Our target was an alpha-isopropylmalate synthase regulatory domain-containing protein from Intestinimonas: MDLIKKTRDENWEEEDWCKDRWMLQGYVVNSGSHISATANVSLCYNGDGMETVAFGIGPIEAAFHAIENIVQTGAQLVSYSIRSMSRGMDAQGQVEVQLEHDGNTITGVGLSTDIIEASIKAYLDGVNQILAK

We started from this antibody Fv: VH: EVQLVESGGGVVQPGGSLRLSCVASGFTFTVHHTNWVRQAPGKGLEWVAFVSALDGIKYYAESVRGRFTISRDDSKNTVFLQMDSLRPEDTAIYYCAKEKPWFDTPPYAINLDHWGQGTLVTVSS VL: QSALTQPASVSGSPGQSITISCTGTSSDVGGYDSVSWYRQHPGEAPKAIIFDVSKRQSGISNRFSGSKFGNTASLTISGLQAEDEADYYCAAFANIESRLFGGGTKVTVL

Backbone model:
């Protein structure tokens, strides 16, 4: 089941959507008791789709491994935190990560009702800031 | 300087409880997995419990499962070990140890790169 | 929990090389390149010396080296010195829920 095909827009601006930046196309995570987690992550960069699978102790770790296997920034994750942004049944979570690259600390932020998706978006936000400099 | 400082050890009767704390400094606590490892007097090292960064996944050695609970409080850079239903065989020095950053190691590794000095737990009548 | 098998003791004279073995199974030592080694001087906490079979911890002398063949990992200490007298433990990943230590090896410098 691909949760994320709905995140891409519906028109010809698709190549501009991921121009000079990494954008999340889709992801699937699997986790359970007594087994390592996996994450299948599909990204877009300048119209090119890239996808890989990685393992982790939990689904967030697996997803971050998968992202780095694709983007390979060499950045180090130096902080990870979660905040609730709203209340109710569809409450959004905010994930903040800090990436260290070339002596600089960059803060990436992601929002979603799904903490896995928020985490992926936060990491990619940080990656894209590294690439823009 | 990387430091891990355990506290909360002491003497307790069988069936009692203790809560150990491990305060971390000198590294980014929120991205390192943490373990408790114990050493009974005159014996070798025994892994006790694990808690992951990020996802908060927890695992326990069979000998303590159901009696011990590991937890972390990222706002205080602290790992805890709640020990309930203590037995004489739980008598040991308890070490807190951190793993290398998860980012730098495969997910199927055990790399305890820094250890605290330990806190002694004695369970006797 | 199973323990990894180490010799109870190993001895050598200053300047010699010694090797400590760590034997497991195909499910742990043989299944992953995860073996790590720890040194413990009397009255002190363990300190890491080797990771991922053969990588040295920062600050550890190149006299320490690690290797693995099949289900057996080895720690070699060359140019043996008095400060190397300690207990040595191997550890390995067994599965997501299990980490194994060896029983420890006392190294004596004669």
């Amino acid at each position: 089941m691909d949760l994320i095909k709905k995140t891409r827009d519906e028109n010809w601006e698709e190549e501009d959507w991921c121009k000079d930046r990494w954008m999340l196309q889709g992801y699937v995570v699997n986790s359970g008791s007594h087994i390592s987690a996996t994450a299948n992550v599909s990204l877009c960069y300048n119209g090119d789709g890239m996808e890989t699978v990685a393992f982790g102790i939990g689904p967030i770790e697996a997803a971050f491994h998968a992202i780095e296997n694709i983007v390979q920034t060499g950045a180090q994750l130096v902080s990870y935190s979660i905040r609730s942004m709203s209340r109710g049944m569809d409450a959004q979570g905010q994930v903040e990560v800090q990436l260290e690259h070339d002596g600089n600390t960059i803060t990436g932020v992601g929002l979603s009702t799904d903490i896995i998706e928020a985490s992926i978006k936060a990491y990619l936000d940080g990656v894209n800031q590294i690439l823009a400099k | 300087e990387v430091q891990l400082v355990e506290s909360g050890g002491g003497v307790v009767q069988p069936g009692g409880s203790l809560r150990l704390s491990c305060v971390a400094s000198g590294f980014t606590f929120t991205v390192h997995h943490t373990n408790w490892v114990r050493q009974a007097p005159g014996k070798g090292l025994e892994w006790v419990a694990f808690v992951s960064a990020l996802d908060g996944i927890k695992y326990y050695a069979e000998s303590v499962r159901g009696r011990f609970t590991i937890s972390r409080d990222d706002s205080k850079n602290t790992v805890f070990l709640q020990m309930d239903s203590l037995r004489p065989e739980d008598t040991a020095i308890y070490y807190c140890a951190k793993e290398k950053p998860w980012f730098d190691t495969p997910p199927y590794a055990i790399n305890l790169d820094h250890w605290g000095q330990g806190t002694l737990v004695t369970v006797s009548s | 929990q199973s323990a990894l098998t180490q010799p109870a003791s190993v001895s050598g004279s200053p300047g010699q090389s010694i090797t400590i073995s760590c034997t497991g199974t195909s499910s742990d030592v043989g299944g992953y390149d995860s073996v790590s080694w720890y040194r413990q001087h009397p009255g002190e906490a363990p300190k890491a010396i080797i990771f991922d079979v053969s990588k040295r911890q920062s600050g550890i002398s190149n006299r320490f080296s690690g290797s693995k063949f099949g289900n057996t990992a080895s720690l070699t200490i060359s140019g043996l010195q008095a400060e190397d007298e300690a207990d040595y433990y191997c550890a390995a990943f067994a599965n997501i829920e299990s980490r194994l230590f060896g029983g420890g090896t006392k190294v004596t410098v004669l």

Residues are numbered sequentially along each chain, and the antibody's are marked VH or VL. Nothing was measured experimentally, so every structure and binding effect here is a computational prediction.

The site spanned the target's helical residues P59 to E68, a strand from Q76 to Y80, and loops around H34 and I57. The first two VH loops met the strand and the start of the helix, VH W102 lay against that helix, and the third VL loop reached the H34 loop.

We began with VH I57L, at a residue that packed against the target's own I57. The modelled interaction got weaker. No reliable pose emerged, so the contacts could not tell us why, and the starting design remained the current lead.

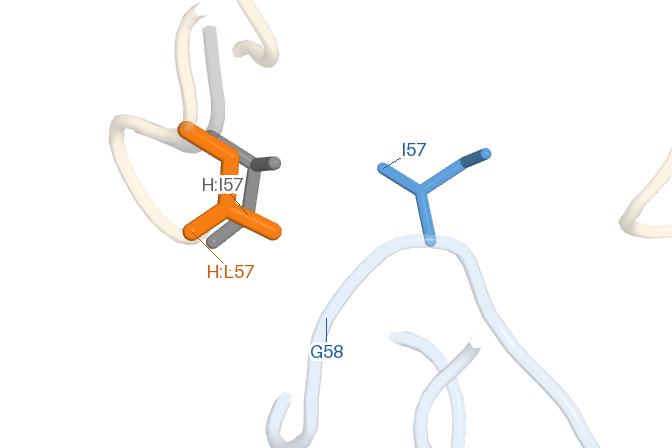
VH I57L beside target I57 and G58, with the old side chain gray, the new one orange and the target blue. In every panel, a dashed line is a polar contact in that particular model; only those that persist from model to model count as bonds in the text.

Next came VH F103R, replacing a ring that rested on target Q76. This was computed to be strongly unfavorable and was dropped. Again the pose was uncertain, though a charged arginine may have been a poor fit near the target's nonpolar L77 and V78.

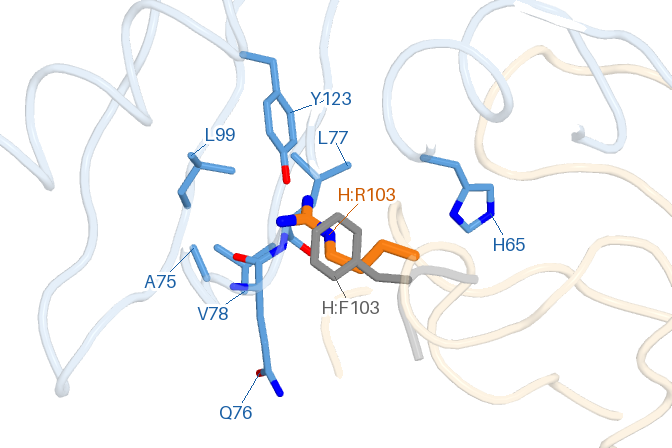
VH F103R overlaid on the earlier design's pose, near target H65, Q76, L77, V78 and Y123.

VH T30N changed a threonine that only grazed target V78, S79 and Y80. The candidate was superior by the score and became the current lead. The asparagine hydrogen-bonded to the backbone of Y80, probably because its amide reached farther than the hydroxyl had. VH T28 also gained a bond to the V78 backbone and contact with S79, while VH D104 bonded to Q76.

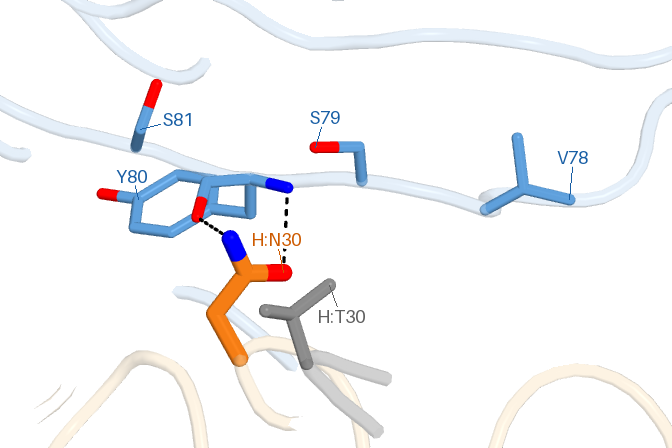
VH T30N alongside target V78 through S81.

Then we paired VH F50L with VH D55M. The phenylalanine had packed on target I57, and the aspartate had lain against G58, P59 and I60, bonding to the backbone of I60 and E61. Together they were expected to hurt, and neither was kept. Leucine still touched I57 and methionine touched P59 and I60, but the backbone bonds vanished, as did the bond from VH H33 to E61, despite new contacts elsewhere. A carboxylate suits the exposed backbone NH groups at a helix's start, so its loss was a plausible cause, although the mutations were never separated.

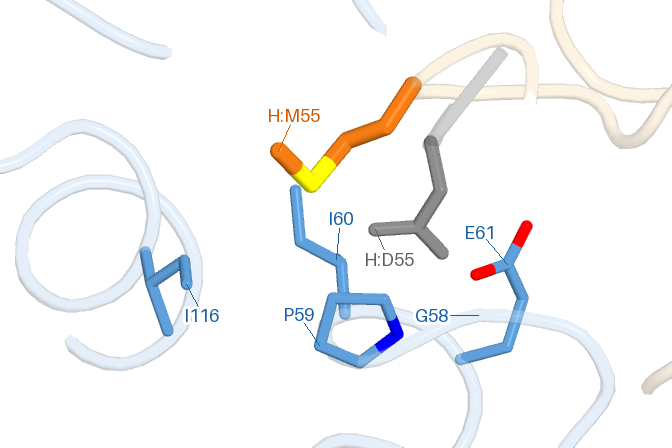
VH D55M near target G58, P59, I60 and E61.

The following candidate combined VH T28S and VL E97D. The threonine had bonded to the target's V78 backbone and touched V78 and S79, while the glutamate had bonded to and packed against H34. The modelled interaction got stronger, and both joined the current lead. The smaller side chains preserved both hydrogen bonds, and serine gave up the packing. These contacts did not explain the gain, and neither mutation could be credited alone.

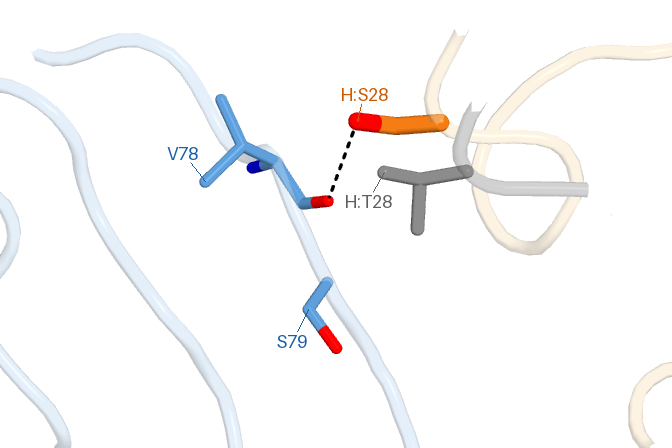
VH T28S next to target V78 and S79.

VH Y108I replaced a tyrosine that, in the current lead, bonded to target S36 and lay against S36 and F55. It was inferior by the score, so the tyrosine stayed. Isoleucine made no lasting contact, presumably lacking both the ring's reach and its hydroxyl.

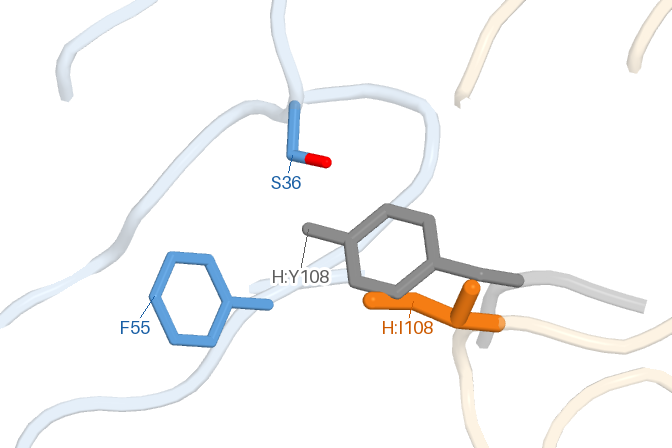
VH Y108I with target S36 and F55.

With VH F103L we returned to the ring that now touched target Q76 and L77. The score was essentially unchanged, and the current lead stood. Leucine settled against F64, E68 and Y123 instead, apparently trading one patch for a comparable one. Set beside the arginine result, this suggested that nonpolar character mattered more here than aromaticity.

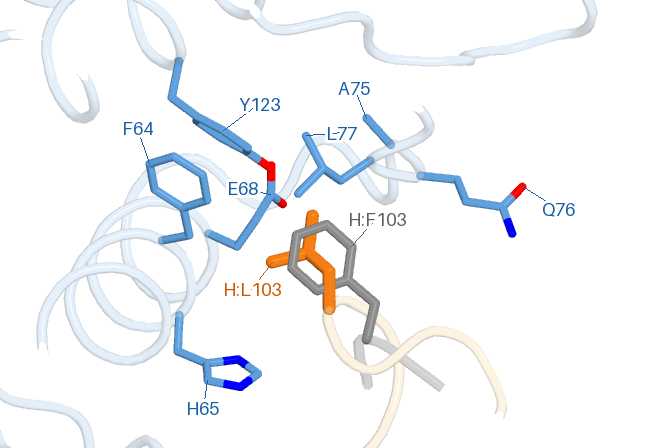
VH F103L among target F64, E68, Q76, L77 and Y123.

We then tried VH F103L together with VH D104L. The phenylalanine had rested on target Q76 and L77, and the aspartate by now only brushed Q76. The pair was computed to be favorable and entered the current lead. VH L103 packed against F64, L77 and Y123, and VH L104 against E68 and G74. The VH W102 backbone gained a bond to H65 and VH S28 touched V78, while VL D97 lost its packing on H34. Since VH F103L alone had been neutral, the gain pointed to VH D104L, at least in this pairing. It may have added packing while removing a negative charge near E68.

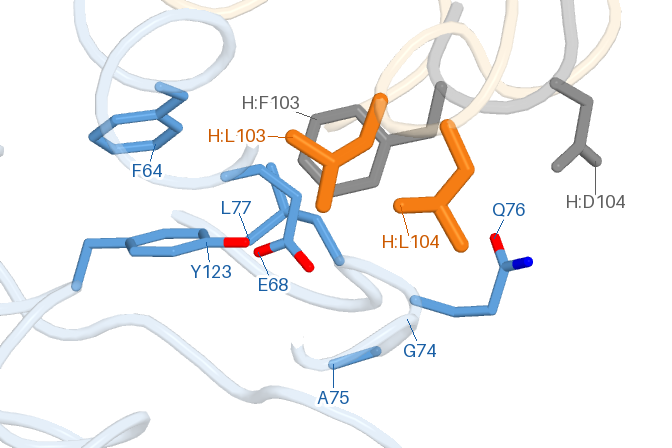
VH F103L and D104L near target F64, E68, G74, L77 and Y123.

VH I110R altered a residue with no persistent target contact. It was expected to hurt, and we kept the isoleucine. Arginine made no steady contact either, but VH L103 lost Y123 while VL D97 regained packing on H34, hinting at an indirect effect through loop shape.

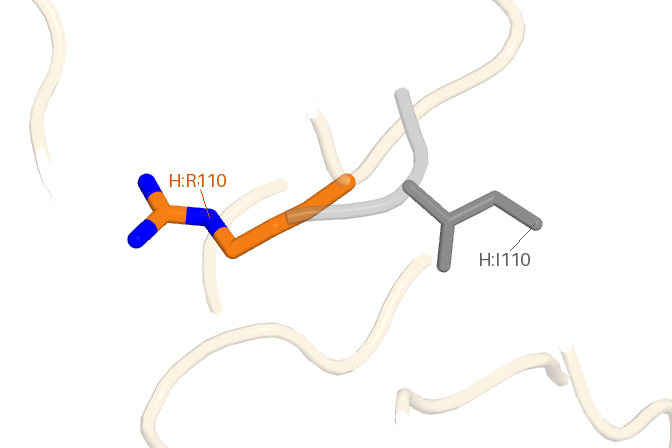
VH I110R, with no target residue close enough to be drawn.

VH I57L came up again, with the isoleucine now touching target I57 and G58. The candidate was inferior by the score and was set aside. Leucine held on to I57 but lost G58, and VL D97 again packed on H34. Isoleucine's branching near the backbone may simply have fitted this loop better.

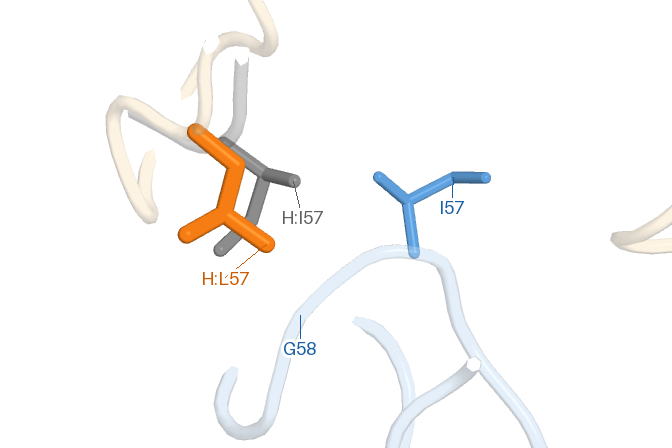
VH I57L against target I57 and G58.

VH P101G removed a proline that scarcely reached target Q76. The modelled interaction got weaker, so the proline remained. Glycine made no stable contact, VH W102 lost its bond to H65, VH L103 lost F64, and VH S28 lost its packing on V78. The rigid proline had probably been positioning its neighbors.

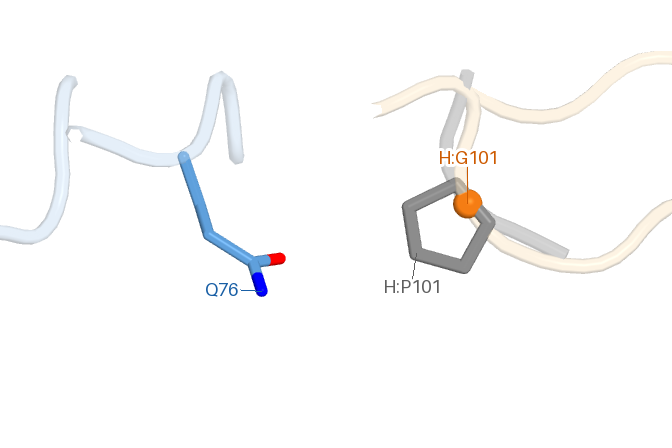
VH P101G near target Q76.

Another candidate joined VH I57L to VH Y108D. The isoleucine had touched target I57 and G58, and the tyrosine had engaged S36 and F55. This combination was far inferior by the score and was discarded. With no trustworthy pose, we could not divide the blame, though both positions had already resisted change.

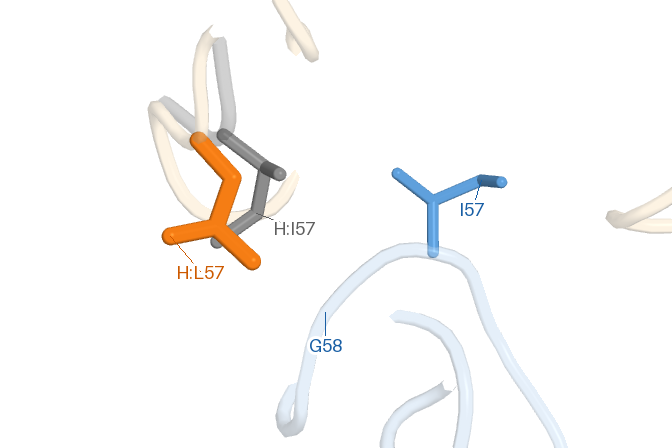
VH I57L overlaid on the earlier design's pose, beside target I57 and G58.

VH I57L was also paired with VL R99Y. The isoleucine had packed on target I57 and G58, whereas the arginine only skimmed I57. The modelled interaction got much weaker, leaving the current lead in place. Leucine kept both contacts this time, and tyrosine made no steady ones, so the contacts offered little explanation.

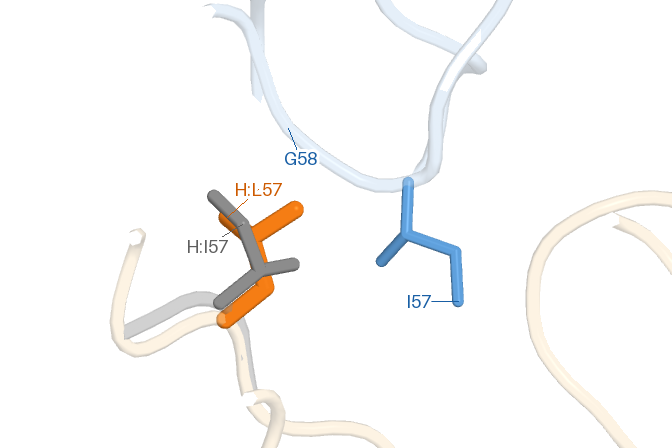
VH I57L with target I57 and G58.

VL R99Y was then tested alone, replacing that same lightly touching arginine. It was computed to be strongly unfavorable, gave no dependable pose and was rejected. This mutation could therefore account for much of the previous loss. Perhaps the arginine supported the surrounding loops, but that remained an inference.

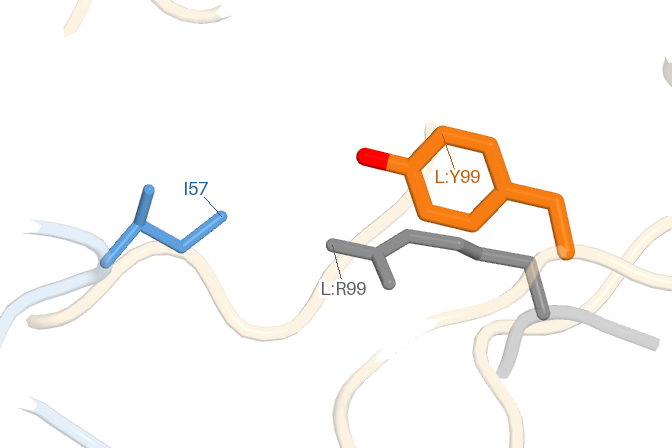
VL R99Y near target I57.

The best design overall carried VH T28S, T30N, F103L and D104L, plus VL E97D. It was far superior to the start by the score, with a confidently predicted interface.

Its sequence was: VH: EVQLVESGGGVVQPGGSLRLSCVASGFSFNVHHTNWVRQAPGKGLEWVAFVSALDGIKYYAESVRGRFTISRDDSKNTVFLQMDSLRPEDTAIYYCAKEKPWLLTPPYAINLDHWGQGTLVTVSS VL: QSALTQPASVSGSPGQSITISCTGTSSDVGGYDSVSWYRQHPGEAPKAIIFDVSKRQSGISNRFSGSKFGNTASLTISGLQAEDEADYYCAAFANIDSRLFGGGTKVTVL

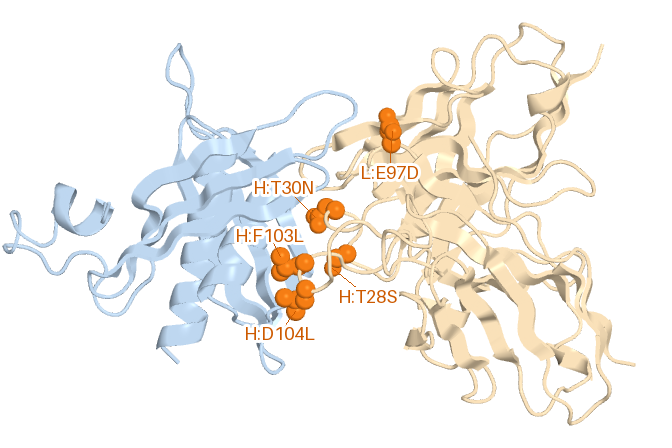
The final complex, with the target pale blue, the binder pale orange and side chains differing from the start as orange spheres.

So what did this target want? The predictions favored small polar side chains along its strand edge, with VH S28 and N30 bonding to the backbone of V78 and Y80. They favored nonpolar bulk over the patch around F64 and L77, supplied by VH V31, L54, W102 and L103, with VH L104 extending toward E68 and G74. At the helix's start, the best design kept VH D55 on the backbone and VH H33 bonded to E61. Around target I57 it used hydrophobic VH F50, VH I57 and VL I96, while the tyrosine at VH 108 engaged S36 and F55 and acidic VL D97 bonded to H34.

The predictions argued against arginine at VH 103, leucine at VH 57, losing the VH 108 tyrosine, and changing VH F50 and D55 together. They also favored leaving VH P101, VH I110 and VL R99 alone, even though these residues made little or no contact with the target.